Scientist: The starting design is a 78-residue helical minibinder: SEEEHRRDGEYVMGFAAAVRAGDRAEARRLFREIKRIGVRSPEVAEFFLSAVSKLSSLPPERKALLAELEAEFRRDVQ

Its target is a DUF5082 domain-containing protein from Eubacteriales: MAENSAEERRKRARVCEARSEKSAREREKAEKESKRAANEKKIERLKTARDSIQSQKNSAKAKRKKLEKYANGDEIGEWIGKEQTATVYSIEGNVVGQYNTYIERIDDVVDALCNEITRLENENMQLSWDVLHIGSLINSLVNEIRTLCN

How does the binder sit?

Colleague: The structures and all effects on binding are computed, not measured. Binder helices 1 and 3 lie against a helical stretch of the target. From helix 1, E2 and H5 reach target H133, M13 and A16 cover target M125, and R20 hydrogen-bonds to target N122. From helix 3, E43, V44, E46 and F47 gather around target W129 and L132.

Scientist: Binder D8 grazes target W129, M13 rests on target M125 and Q126, and E43 meets W129 and hydrogen-bonds to target S136. Do D8E, M13V and E43D do anything to binding?

Colleague: Yes, they are predicted to weaken it. E8 and V13 keep the old contacts, but D43 loses the S136 bond, probably because aspartate is shorter. Binder E46 and F47 also leave target L132.

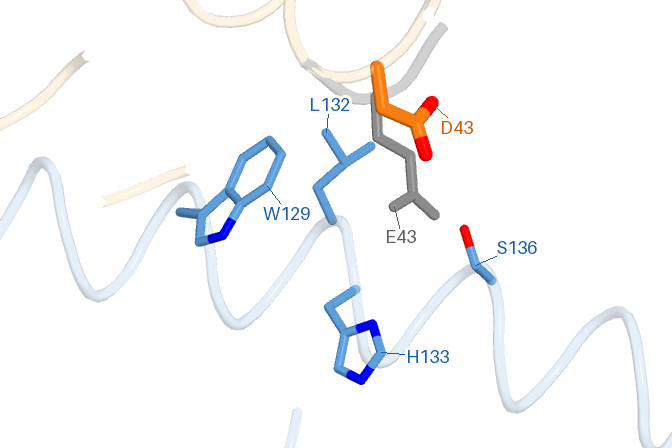
E43D is shown with the old side chain in gray, the new in orange, and target W129, L132, H133 and S136 in blue. These views use one predicted model apiece and draw its polar contacts as dashes; the text goes by what most predictions agree on, which may be fewer bonds.

Scientist: Binder E2 hydrogen-bonds to target H133, and F47 lies against target M125, W129 and L132. Is a candidate with E2Q, D8E and F47H worth synthesizing for tighter binding?

Colleague: No, it is expected to bind worse. Q2 has no stable contact and H47 loses L132, though a few contacts form elsewhere. A smaller, more polar ring may suit this hydrophobic patch less well.

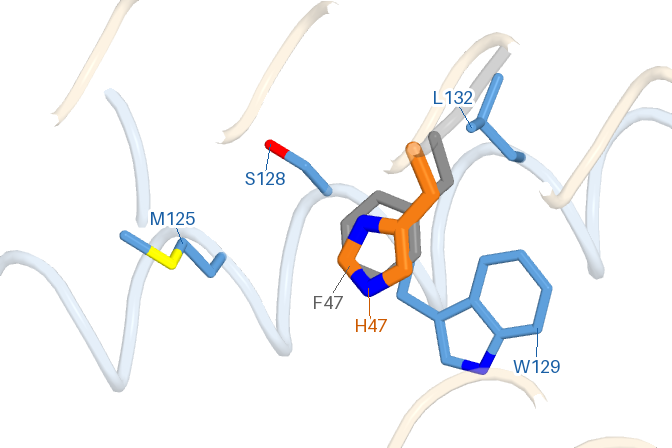
F47H is shown with target M125, S128, W129 and L132.

Scientist: At two of those same positions, do E2K and F47A give better affinity than the starting design?

Colleague: No, predicted affinity is far poorer, and no reliable bound arrangement emerges. Alanine removes a ring that bridges three target side chains, a plausible cause, though the charge reversal may contribute.

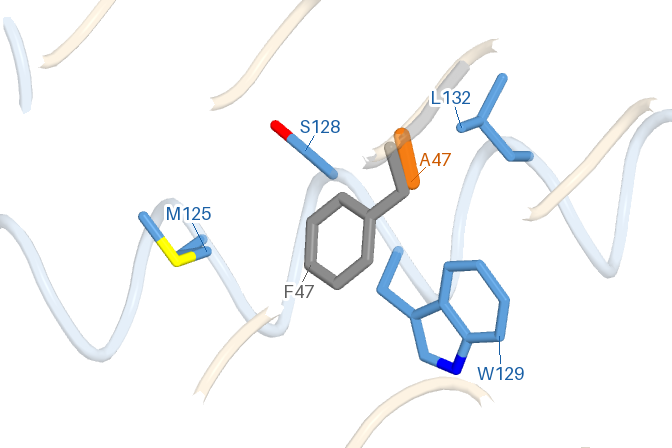
F47A is shown with target M125, S128, W129 and L132.

Scientist: Binder H5 has a backbone hydrogen bond with target W129 and both touches and bonds to target H133, while A51 brushes target M125. Are H5N and A51P likely to be harmful?

Colleague: Yes, they are predicted to be very harmful. The binder cannot be placed with confidence. Proline may disrupt helix 3, and asparagine offers less packing surface than histidine.

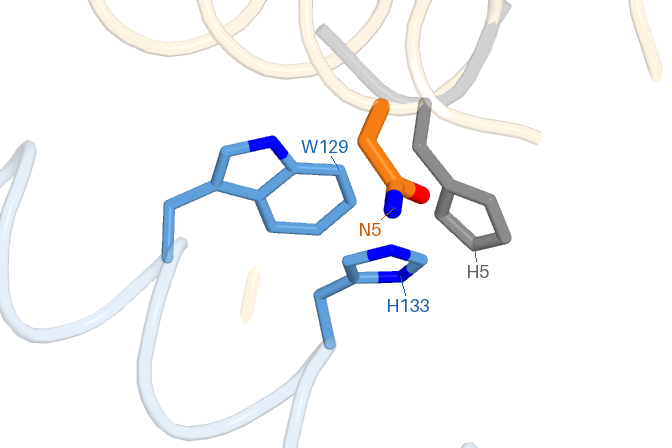
H5N is overlaid on the earlier design's pose beside target W129 and H133.

Scientist: Binder R20 bonds to target N122, and E46 leans on target L132. Do R20A and E46Y strengthen the binder's hold?

Colleague: No, modelled binding gets much weaker. The binder's placement is uncertain, so contacts cannot say whether the lost arginine or the bulky tyrosine matters more.

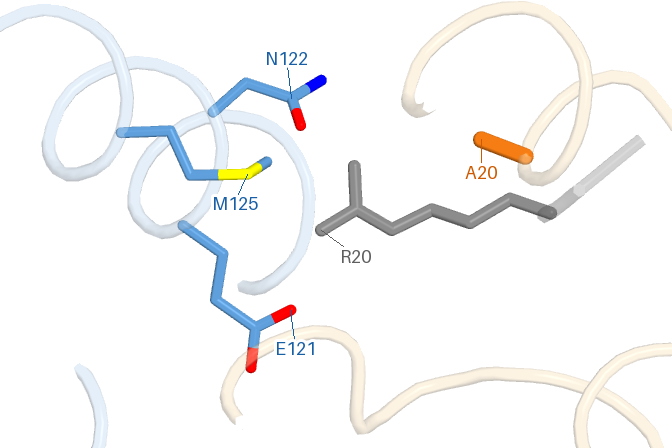
R20A is shown with target E121, N122 and M125.

Scientist: Binder D8 skims target W129, R24 has no lasting target contact, and E43 meets target W129 and S136. What do D8N, R24E and E43H do to the strength of the complex?

Colleague: They weaken it in the prediction. N8 and E24 gain nothing, while H43 trades W129 and S136 for target L132, which binder E46 and F47 lose. That rearranged packing may outweigh the contacts helix 1 gains.

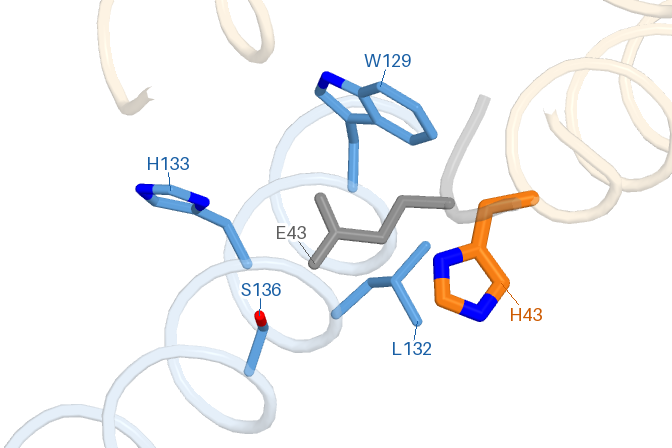
E43H is shown with target W129, L132, H133 and S136.

Scientist: Binder H5 sits by target W129 and H133, whereas E10 has no steady partner on the target. Do H5R and E10G affect binding at all?

Colleague: Yes, they strengthen predicted binding, and both carry forward in the best design so far. R5 keeps the backbone bond and lies against both rings, while G10 makes no stable contact. Binder M13, R20 and F47 gain contacts with target W129, E121 and S128 respectively, although the bonds to target N122 and S136 go. Arginine's length and flat tip may suit the two rings, but its effect is not separated from glycine's.

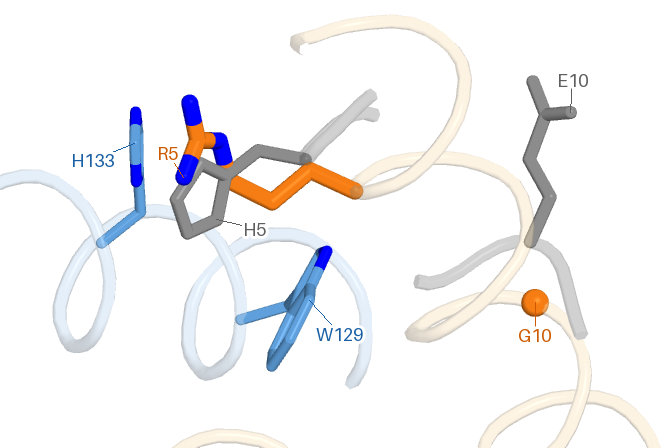
H5R and E10G are shown with target W129 and H133.

Scientist: In that design, binder K54 is near the likewise positive target R36, and V52 and S57 make no consistent target contact. Is a candidate with V52A, K54Q and S57L worth making?

Colleague: No, it is expected to bind far worse, with no dependable pose. Contacts don't explain this, though the substitutions at 52 and 57 might disturb the binder's own fold.

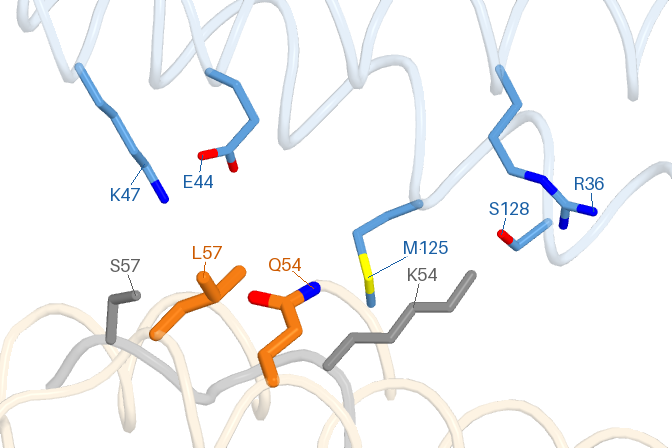
K54Q and S57L are overlaid on the earlier design's pose near target R36, E44, K47, M125 and S128.

Scientist: With binder R5 on target W129 and H133, and K54 near target R36, do R5E and K54N improve affinity over the best design so far?

Colleague: No, computed affinity is far poorer. E5 makes only a hydrogen bond to H133, N54 has no stable contact, and binder A16 leaves target M125. Losing the ring packing may cost more than removing the repulsion gains.

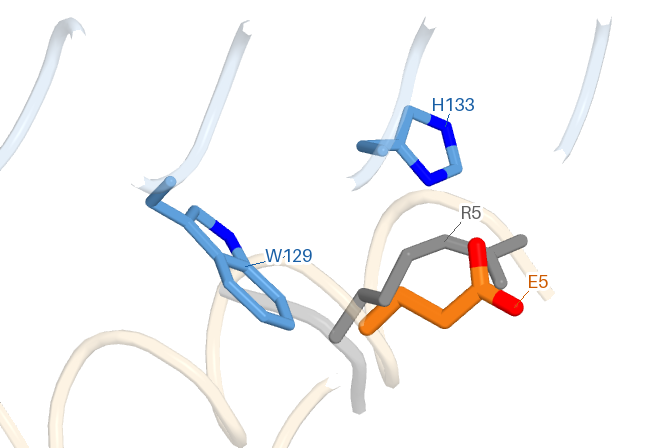
R5E is shown with target W129 and H133.

Scientist: Binder E43 now touches target W129, L132 and H133 and bonds to the H133 backbone, while E46 rests on L132. Are E43R and E46K likely to hurt?

Colleague: Yes, the predicted harm is large. Both keep their packing partners, but the backbone bond disappears, the binder shifts, and its M13 leaves W129. Two charge reversals so close together may be poorly tolerated.

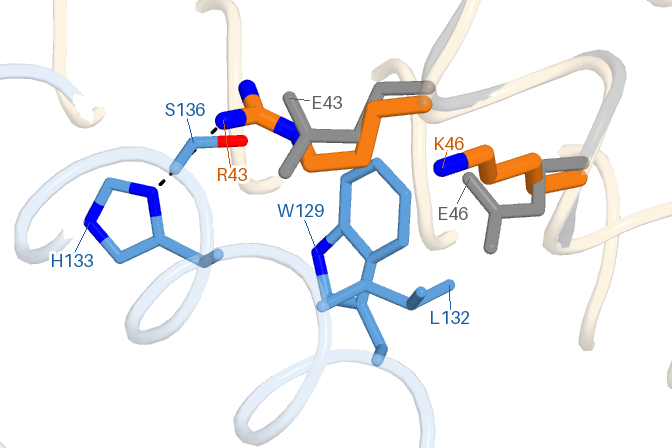
E43R and E46K are shown with target W129, L132, H133 and S136.

Scientist: Binder M13 and F47 both contact target M125 and W129, and R20 forms a salt bridge with target E121. Do M13W, R20N and F47I tighten the hold?

Colleague: No, modelled binding is much weaker, without a trustworthy pose. Tryptophan may crowd the interface, asparagine cannot form the salt bridge, and isoleucine lacks the broad aromatic face.

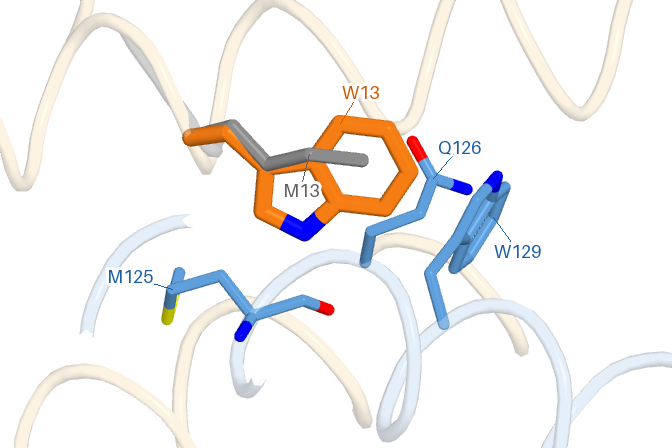
M13W is overlaid on the earlier design's pose beside target M125, Q126 and W129.

Scientist: Binder G9 just reaches target W129, and R20 pairs with target E121. What do G9R and R20S do to the complex?

Colleague: They are predicted to weaken it greatly, leaving its geometry uncertain. Arginine may not fit where glycine sits, and serine gives up the charge pair.

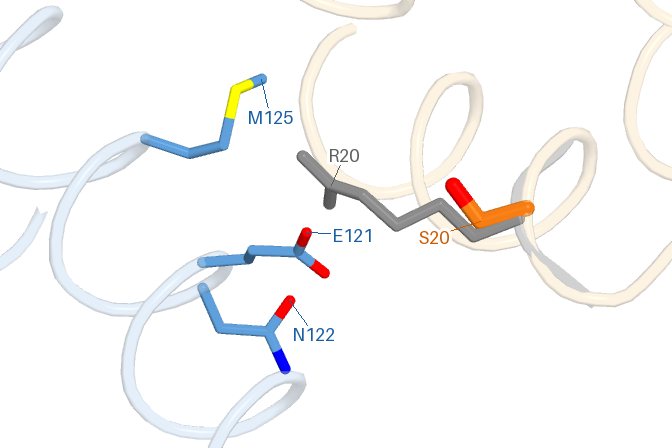
R20S is overlaid on the earlier design's pose beside target E121, N122 and M125.

Scientist: Binder E43 lies among target W129, L132 and H133, K54 is near target R36, and E61 has no regular target contact. Do E43L, K54Q and E61A change binding?

Colleague: Yes, they are predicted to strengthen it, and all three join the best design so far. L43 nestles against target W129, L132 and S136. Q54 touches target M125 and hydrogen-bonds to target S128. A61 makes no stable contact, and binder M13 loses W129. Leucine plausibly suits the hydrophobic surface, while glutamine replaces a repulsion with a bond. But K54Q also appears in the much poorer candidate with V52A and S57L, so it guarantees nothing alone.

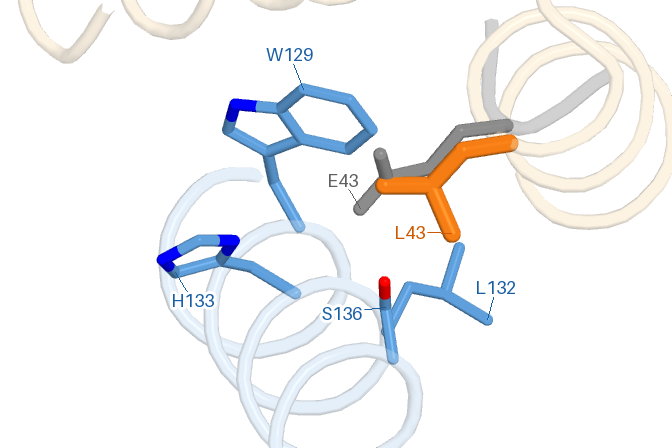
E43L is shown with target W129, L132, H133 and S136.

Scientist: Binder A16 touches target M125, and F47 spans target M125, S128, W129 and L132. Would A16R with F47E be worth synthesizing?

Colleague: No, expected binding is far worse, and no convincing complex forms. Both substitutions put charge against a largely nonpolar patch, where shedding water is probably costly.

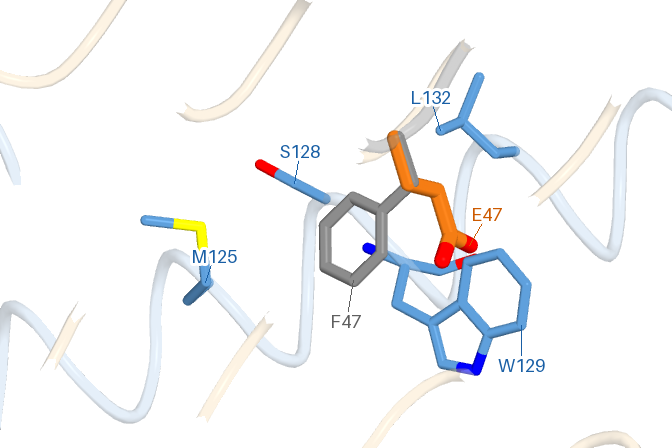
F47E is overlaid on the earlier design's pose beside target M125, S128, W129 and L132.

Scientist: Binder M13 covers target M125 and Q126, L43 meets target W129, L132 and S136, and Q54 bonds to target S128. Do M13L, L43E and Q54N give better affinity?

Colleague: No, computed affinity is much poorer. L13 keeps its partners, but E43 retains only W129 while adding a bond to target H133, and N54 loses contact. Binder F47 also leaves L132. Asparagine seems too short, and the result fits a preference for leucine at 43.

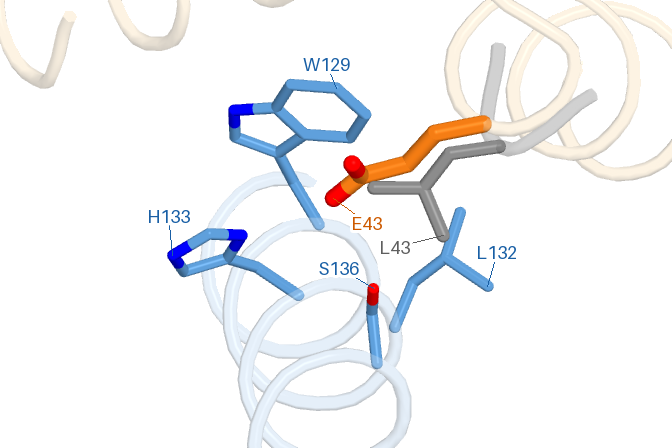
L43E is shown with target W129, L132, H133 and S136.

Scientist: Binder R20 pairs with target E121, E46 touches target L132, and Q54 meets target M125 and S128. Are R20E, E46D and Q54F likely to harm binding?

Colleague: Yes, severely, by the prediction. E20 and D46 lose their contacts, and F54 rests on E121 and M125 without the S128 bond. E121 probably repels the new glutamate, and aspartate may fall short of L132.

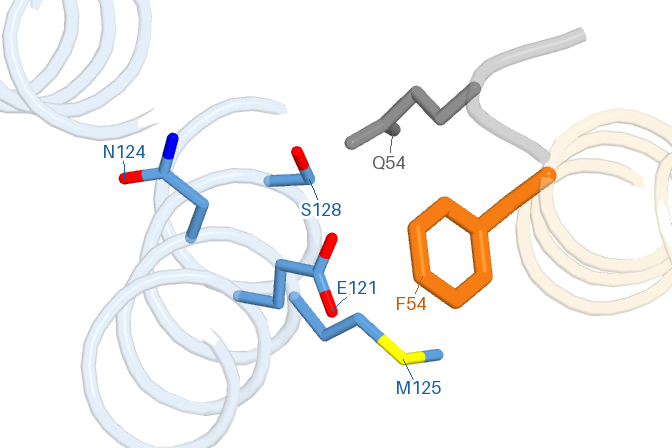
Q54F is shown with target E121, N124, M125 and S128.

Scientist: Binder M13 and F47 share target M125, and V44 lightly touches target W129. Do M13L, V44W and F47W strengthen the grip?

Colleague: No, predicted binding gets far weaker, and the binder finds no clear placement. Two tryptophans may overfill the space around W129.

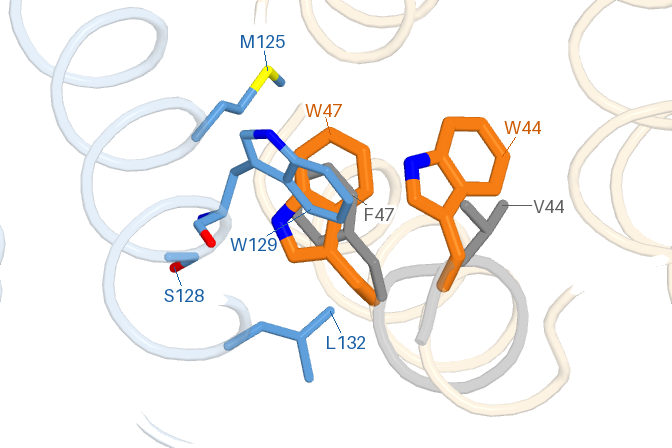
F47W and V44W are shown with target M125, S128, W129 and L132.

Scientist: Binder G9 grazes target W129, and Q54 engages target M125 and S128. What do G9S and Q54R do to the complex's strength?

Colleague: They weaken the modelled complex greatly. S9 presses on W129, and binder R5 loses its backbone bond there. R54 exchanges glutamine's contacts for a salt bridge with target E40, but sits close to target R36. Renewed repulsion and crowding at W129 are both possible causes.

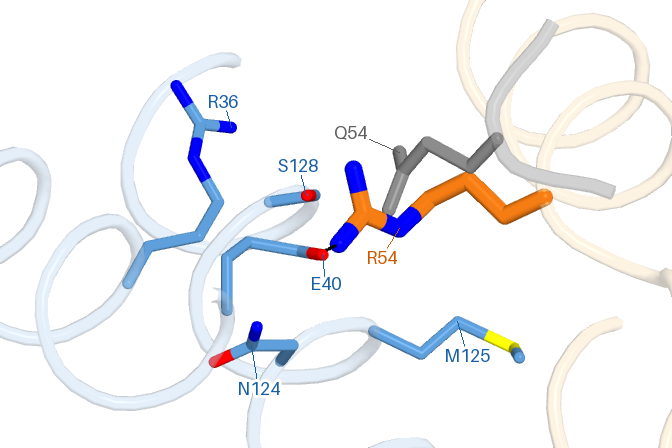
Q54R is shown with target R36, E40, N124, M125 and S128.

Scientist: Which design is best overall?

Colleague: The one carrying H5R, E10G, E43L, K54Q and E61A, which has a confidently modelled interface and is predicted to bind far better than the start: SEEERRRDGGYVMGFAAAVRAGDRAEARRLFREIKRIGVRSPLVAEFFLSAVSQLSSLPPARKALLAELEAEFRRDVQ

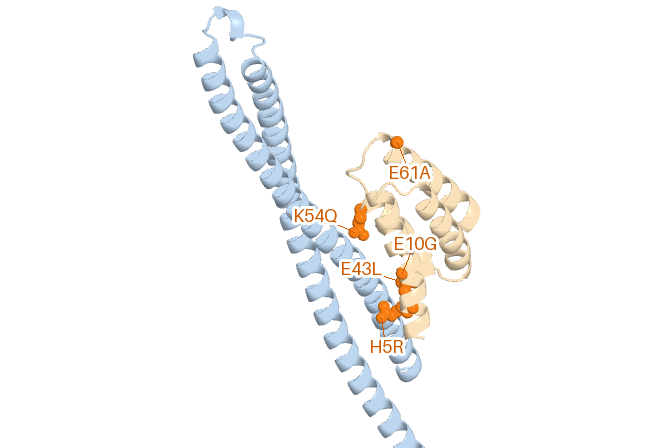
The whole final complex shows the target in pale blue, the binder in pale orange, and side chains that differ from the start as orange spheres.

Scientist: What does this target want from a binder?

Colleague: The predictions favor close, nonpolar cover for target M125, W129 and L132. Binder F47 is at the center, with M13 and L43 beside it, small alanines at 16 and 51, and E46 reaching L132. Around that patch they favor long polar side chains: R5 against target W129 and H133, R20 paired with target E121, and neutral Q54 bonded to target S128.

They disfavor replacing binder F47 or R20, putting charge at 16, 43 or 47, shortening 46 or 54, and placing positive charge at 54 near target R36. Added bulk at 9 or 44 and proline in helix 3 also look risky. Every candidate combines substitutions, so these preferences for single positions remain inferences.